Student: The target is the protein Abitram from Ditrysia: MTTMEPNILDSIPDLNNLKSFTERYFSKRYIINVDGVKNNDIMIMFHSNRIALLCLAPSHFFFSKSKEYKVNYTVGNVNRLKNAVKGKGKKGGQALNPKSVVCKIEYEDGTSFDVPCGMKGTLVEVNEELVNHPELLKEFPDADGYIAIILSSIAISEATKNELLTPDEYLDLLNDGVNGKEDKKLE

The starting design is a minibinder of 67 residues: MTQMERNDEIYRQYVSESALELHLYRRDGDSEGERQVKTGVRMIIAEVVAEDLVSEEVVAELRALLR

Predicted starting complex, target first:
């Protein structure tokens, strides 16, 4: 039987060797103990191009708290939710530096913590769903609960990937404050 | 060939690969895998729209993957 439009499954040449989407496209990098606060950790997922996803790292102290919280994208006089309006005419997303606060996580008891960007780049968007659906941050922190999407130059992206902690370095530091620089150097 | 036409080819390949991965994850009931593919697609849409890298047709193809 001839077919001009074969089944998509019939056209997969390396089915037994197909890597997961994450393995092909993402590089994970970490920043541990931001501002000296234990387990105030950030994970950045770099795409193979220039795009990065800002997330809370899995070991962040946020995940061990059961209190109600909100995600606030207004930081001082800057509203991160208004980013797309500023981009009209010239892709003018808000500029970010590693210490730029992207949002605040605010608890019902009045305490809060800041989520820094962790890298240099341009804010492409924030996850607006977290405003009305903050539970996503806890349920799917590296997917539907992401914080923001950041665009950088190729040079900055590569430099940042070389500067930040790899998954193995991050794990080593979580386990006992082992000097991950020495371990990275030996590998 | 224009740069956009070259980019369209590259990103259509990405669309095909992502559609296949979504199909496999859905067939196997792997909700986490499906979420990861969609997250990557969302990131790519953000990049190509912000930088005007591809035609509106390819943007629409990418957005359809999130359906």
């Amino acid at each position: 039987m001839t077919t001009m439009e074969p089944n998509i499954l019939d056209s997969i040449p390396d089915l037994n060797n197909l890597k997961s989407f994450t393995e092909r496209y993402f590089s994970k990098r970490y920043i541990i103990n931001v501002d000296g606060v234990k387990n105030n950790d950030i994970m950045i997922m770099f795409h193979s191009n220039r795009i990065a996803l800002l997330c809370l790292a899995p070991s962040h102290f946020f995940f061990s708290k059961s209190k109600e919280y909100k995600v606030n994208y207004t930081v001082g006089n800057v509203n991160r939710l208004k980013n797309a309006v500023k981009g009209k005419g010239k892709k003018g997303g808000q500029a970010l530096n590693p210490k730029s606060v992207v949002c605040k996580i605010e608890y019902e008891d009045g305490t809060s913590f800041d989520v820094p960007c962790g890298m240099k780049g341009t804010l492409v968007e924030v996850n607006e769903e977290l405003v009305n659906h903050p539970e996503l941050l806890k349920e799917f922190p590296d997917a539907d609960g992401y914080i923001a999407i950041i665009l950088s130059s190729i040079a900055i992206s590569e430099a940042t990937k070389n500067e930040l902690l790899t998954p193995d370095e991050y794990l080593d530091l979580l386990n006992d404050g082992v000097n991950g620089k020495e371990d990275k150097k030996l590998e | 060939m224009t740069q956009m036409e070259r980019n369209d080819e590259i990103y259509r390949q990405y669309v095909s690969e992502s559609a296949l991965e979504l199909h496999l994850y859905r067939r196997d009931g792997d909700s986490e895998g499906e979420r990861q593919v969609k997250t990557g697609v969302r990131m790519i849409i953000a990049e190509v729209v912000a930088e005007d890298l591809v035609s509106e047709e390819v943007v629409a193809e990418l957005r359809a993957l999130l359906r």

What site does it cover?

Tutor: Binder helix 2 lies across a hydrophobic patch that includes target F26, I51, L53 and I149, with charged residues around it. Helix 1 meets target F21 and Y25. Every structure and outcome here comes from prediction rather than experiment.

Student: Each step starts from the best design so far, the parent sequence. Does L20->I retain, exceed or fall short of its binding?

Tutor: It falls short in the prediction. This helix 1 side chain trades packing against target I12 for L9. Isoleucine branches closer to the backbone than leucine, which may fit less well.

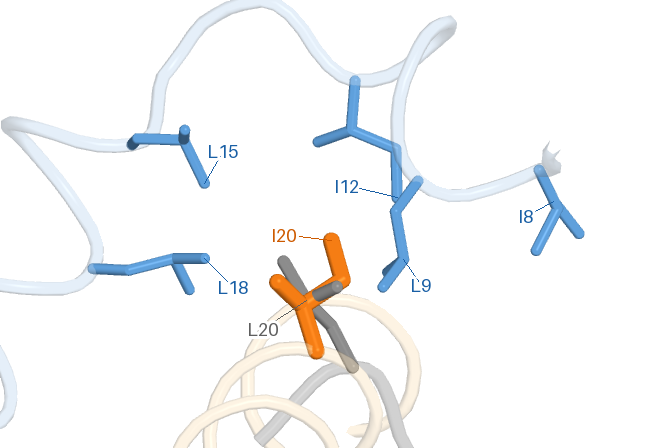
L20->I near target L9 and I12, with the old side chain gray, the new one orange and target residues blue. Only one of the repeated predictions is pictured each time, with dashes for its possible hydrogen bonds; a bond that most other predictions lack is treated as absent in the text.

Student: Does E17->P with R42->M gain or lose affinity?

Tutor: It loses much predicted affinity, leaving no reliable pose. Binder E17 had a salt bridge to target R24 and a hydrogen bond to target Y25, while R42 lay against target Y146. Proline can make neither bond and may distort helix 1, but either replacement could be responsible.

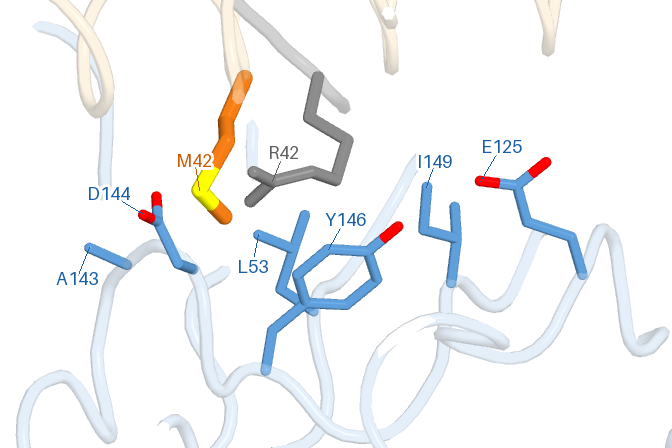
R42->M near target E125, D144 and Y146.

Student: What do G40->R and M43->A do to complex formation?

Tutor: It is predicted to be strongly disfavoured. Binder M43 nestles among target F26, H47, I51, A52 and L53, while G40 grazes target F21, F26 and H47. Alanine plausibly leaves a cavity and arginine crowds a tight space, though their effects are not separated.

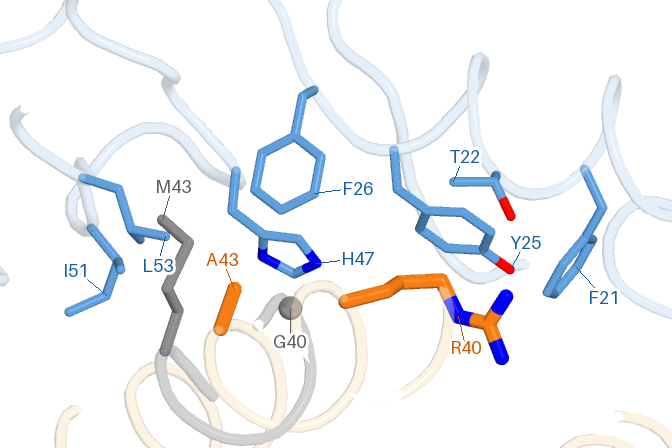
G40->R and M43->A among target F21, F26, H47, I51 and L53.

Student: Should I expect H23->R with R35->M to keep, gain or lose binding?

Tutor: It is likely to lose a great deal. Binder H23 has no stable contact, but R35 rests on target F140. Arginine's flat, positive end suits aromatic rings, so its removal is a reasonable suspect.

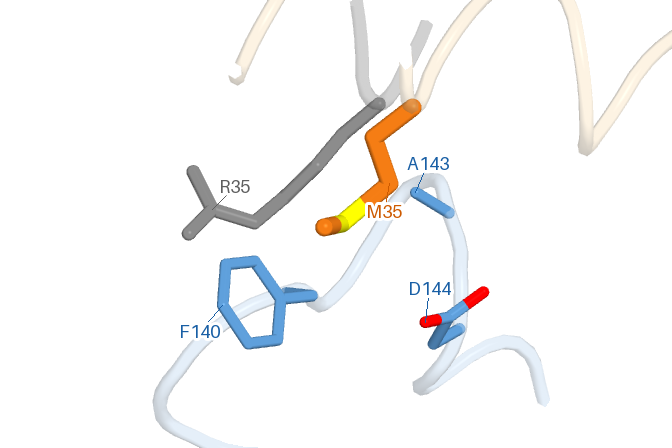
R35->M near target F140, A143 and D144.

Student: Is the binder worse after Q36->F?

Tutor: Yes, it is predicted to bind far worse. In helix 2, Q36 only brushes target F21, T22 and F26, and the variant has no dependable placement. Such light contacts explain little; perhaps a rigid ring cannot fit where a flexible, polar amide does.

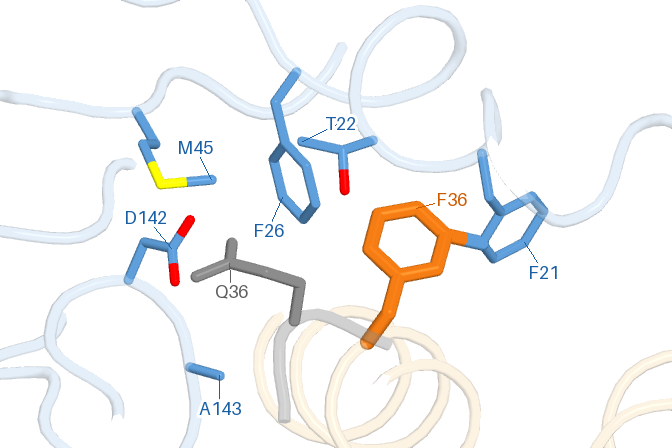
Q36->F near target F21, T22, F26 and D142.

Student: After E47->R, does it bind more or less avidly?

Tutor: Much less avidly, the prediction suggests. In helix 2, E47 hydrogen-bonds to target N49 and leans on target I51. Arginine replaces an acceptor with a donor and may be repelled by target R50.

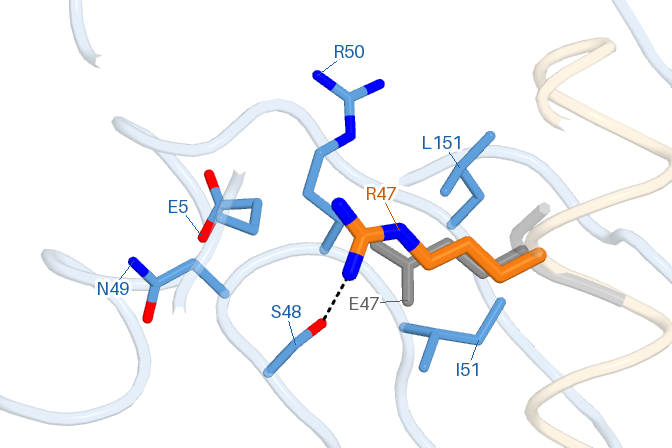
E47->R near target N49, R50 and I51.

Student: Does Y14->E with A50->T match, exceed or fall short of the parent sequence?

Tutor: Its computed binding falls far short. Binder Y14 meets the rings of target F21 and Y25, and A50 skims target V124. Both replacements bring more polar groups toward hydrophobic surfaces, which may explain the loss.

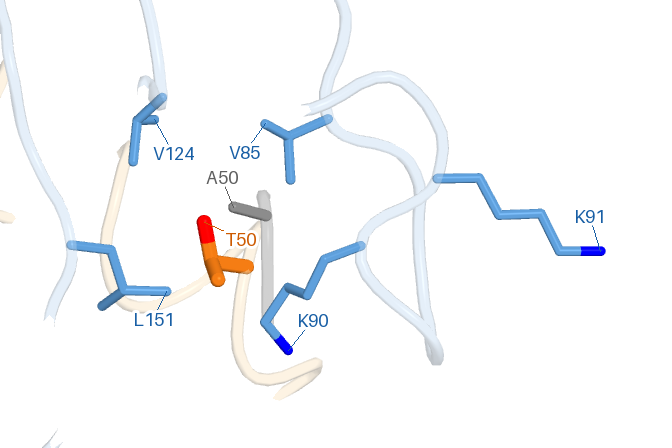
A50->T near target V124 and L151.

Student: Does R35->E alone gain or lose affinity?

Tutor: It loses predicted affinity heavily. Glutamate gives up arginine's contact with target F140 and puts negative charge near target D144. This strengthens the suspicion that losing arginine also hurt the earlier methionine variant.

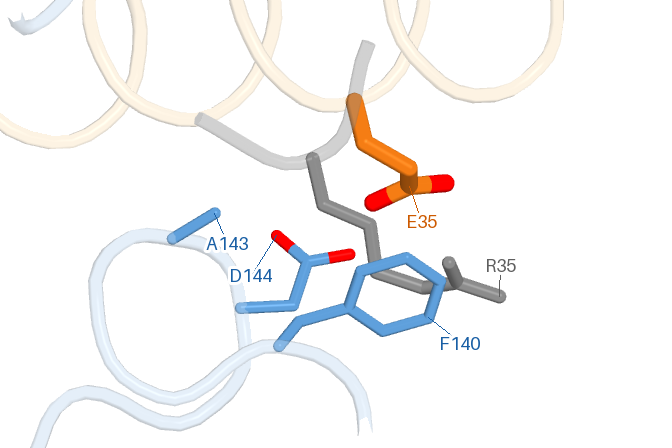
R35->E near target F140 and D144.

Student: How does G40->A affect complex formation?

Tutor: It is predicted to be favoured, so A40 joins the parent sequence. Its methyl group packs against target F21, F26 and H47, which glycine hardly reached. It probably fills a small gap and steadies helix 2. Helix 1 adjusts too: binder Y25 takes over from Y14 against target F21, E17 loses its hydrogen bond to target Y25, and L20 leaves target I12.

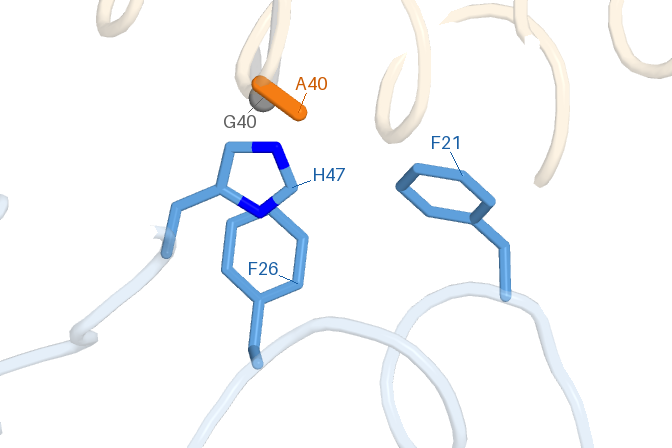
G40->A among target F21, F26 and H47.

Student: Is R42->T with M43->Y expected to keep, gain or lose binding?

Tutor: It is likely to lose badly, with no trustworthy pose. Threonine may be too short to reach target Y146 as R42 does, and tyrosine too bulky for methionine's place among target H47, I51, A52 and L53.

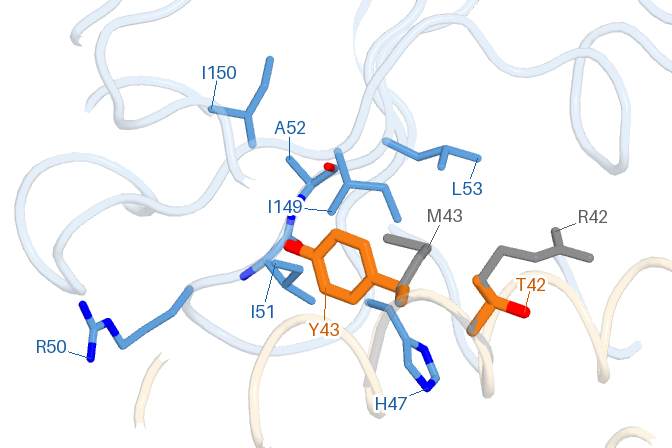
R42->T and M43->Y laid onto the earlier design's pose, near target H47, I51, L53 and I149.

Student: Is the binder worse after E32->R and I45->T?

Tutor: No, it is predicted to bind better, and both are carried forward. Neither helix 2 position had a lasting contact, and T45 still has none. R32 sits near target K28, a like charge, which hardly explains a gain. However, the pose shifts: binder R35 gains a salt bridge to target D144, possibly outweighing the hydrogen bond that Q36 loses to target T22.

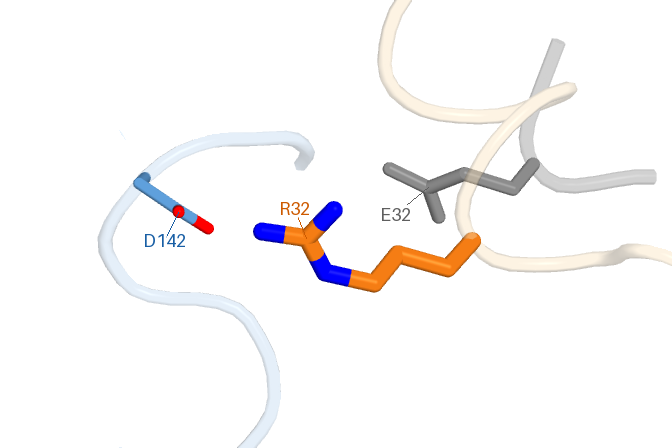
E32->R near target D142.

Student: After L20->F and Y25->R, is binding more or less avid?

Tutor: More avid, as modelled, and both enter the parent sequence. Binder position 20 still lacks a steady partner, and position 25 only grazes target F21 before and after. Binder T39 newly packs against target L53, so the benefit may be indirect.

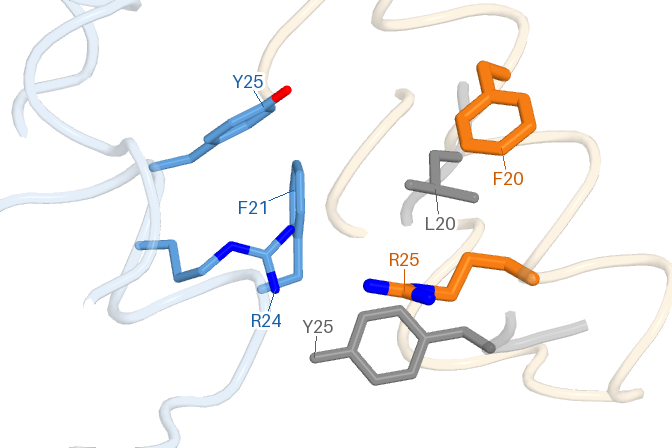
Binder L20->F and Y25->R near target F21, R24 and Y25.

Student: Does E47->Y with D52->L retain, exceed or fall short of that binding?

Tutor: It is predicted to fall far short. Tyrosine keeps the packing against target I51 and L151 and adds N49, but lacks the hydrogen bond E47 now makes to target S48. In the binder's loop, leucine drops the contact D52 had with target K88. Binder Y14, T39 and A40 lose contacts too. Acidic side chains seem better suited to this basic edge.

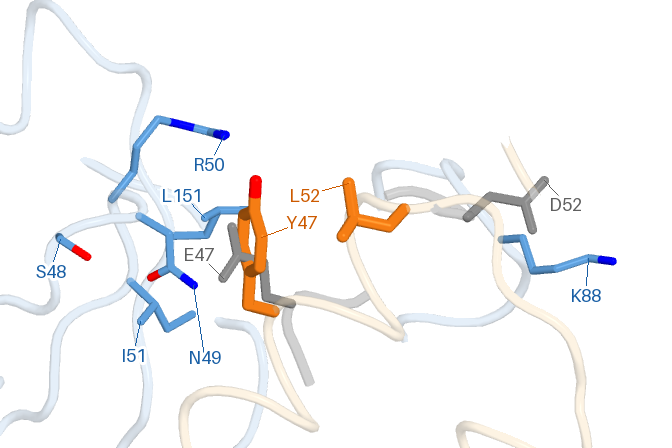
E47->Y and D52->L near target S48, R50, I51 and K88.

Student: Does Q36->R with D52->N gain or lose affinity?

Tutor: Computed affinity drops sharply. In the parent sequence, Q36 touches target F21 and hydrogen-bonds to target T22 and D142; arginine merely skims target F26 and D142. Binder N52 lets go of target K88. The pose moves, and although R42 reaches target I149, helix 2 gives up contacts with target L53, V124 and L151.

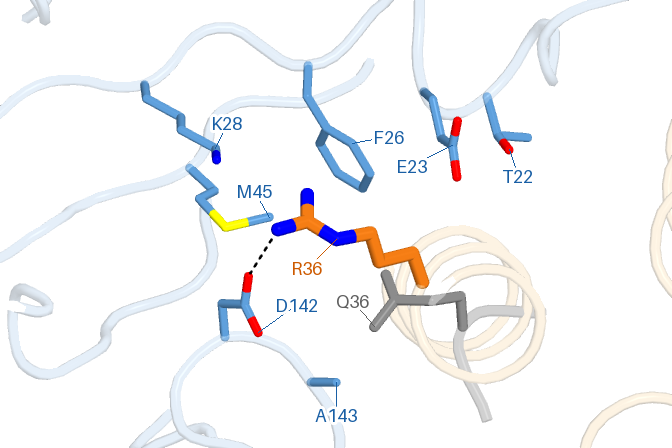
Q36->R near target T22, F26 and D142.

Student: What is the outcome of S31->A and R32->A for complex formation?

Tutor: It is predicted to be about unchanged, and the parent sequence stays. Binder S31 has no regular partner, while R32 by now has a salt bridge to target D142, which alanine removes. That bridge looks dispensable, though new packing of binder Q36 against target F26 may compensate.

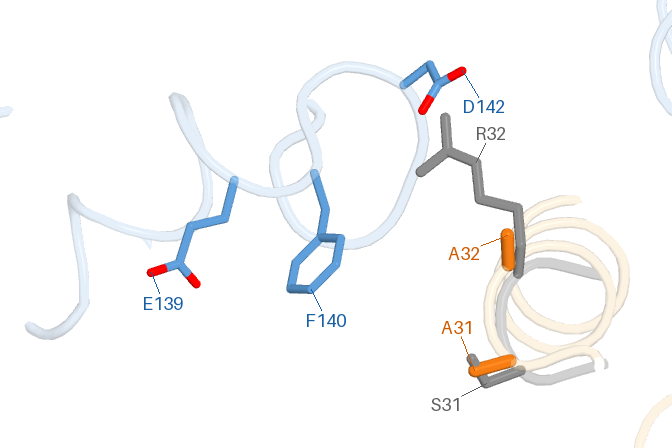
S31->A and R32->A near target E139, F140 and D142.

Student: Would E21->M with V37->L keep, gain or lose binding?

Tutor: It is likely to lose binding. Both original residues press on target F21. Leucine still does, but methionine only brushes target P13. Binder Y14 also loses its hydrogen bond to target H47, and E47 its packing against target L151, suggesting a less snug fit overall.

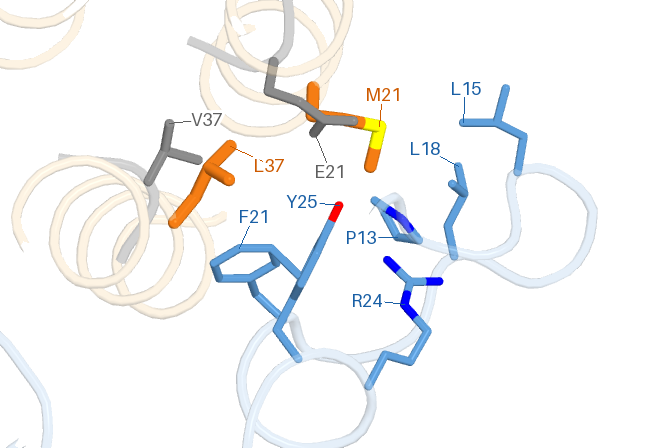
E21->M and V37->L near target P13, F21 and R24.

Student: Is the binder worse after Y11->I and R35->K?

Tutor: Yes, far worse in the prediction, and it adopts a different pose. Binder Y11 lightly touched target P6, whereas I11 lands on target L171. Lysine keeps neither arginine's packing against target F140 nor its salt bridge to target D144. Positive charge alone may be insufficient, although Y11->I could share the blame.

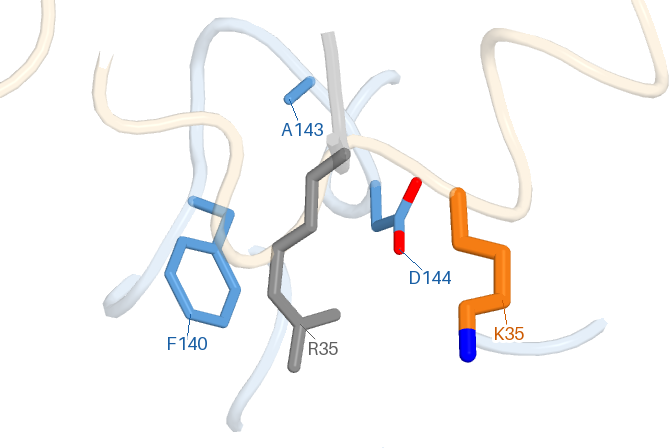
R35->K near target F140, A143 and D144.

Student: Which design is best overall?

Tutor: The one carrying L20->F, Y25->R, E32->R, G40->A and I45->T. It is predicted to bind far better than the start, with a confidently modelled interface: MTQMERNDEIYRQYVSESAFELHLRRRDGDSRGERQVKTAVRMITAEVVAEDLVSEEVVAELRALLR

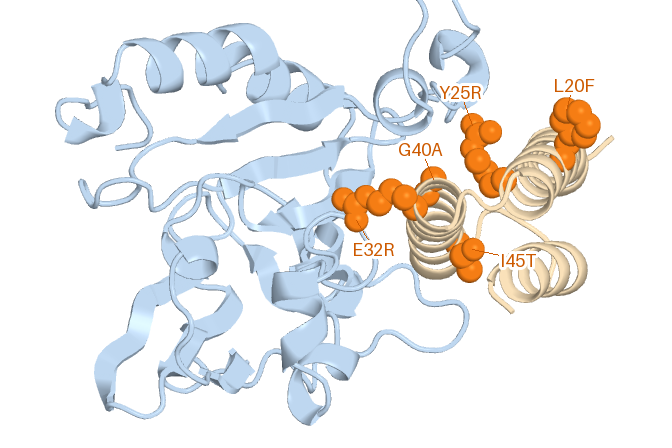
The final complex, with the target pale blue, the binder pale orange and side chains that differ from the start as orange spheres.

Student: What does this target want from a binder?

Tutor: The predictions favour an interface carried by helix 2, with a closely fitted hydrophobic centre: small A40 against target F26 and H47, and flexible M43 among target H47, I51, A52 and L53. Binder T39, R42, A46 and A50 extend the packing, E21 and V37 cover target F21, and Y14 hydrogen-bonds to target H47.

At one end they favour arginine at binder position 35, for target F140 and D144, and glutamine at 36, for target T22 and D142. At the other they favour acids: E47 for target S48, E51 for target R50, and D52 and E56 for target K88.

The clearest things to avoid are charge reversal at binder 35 or 47 and phenylalanine at 36. Paired replacements also caution, less directly, against resizing M43, shortening R42, putting bulk at 40, neutralising D52 or placing proline in helix 1.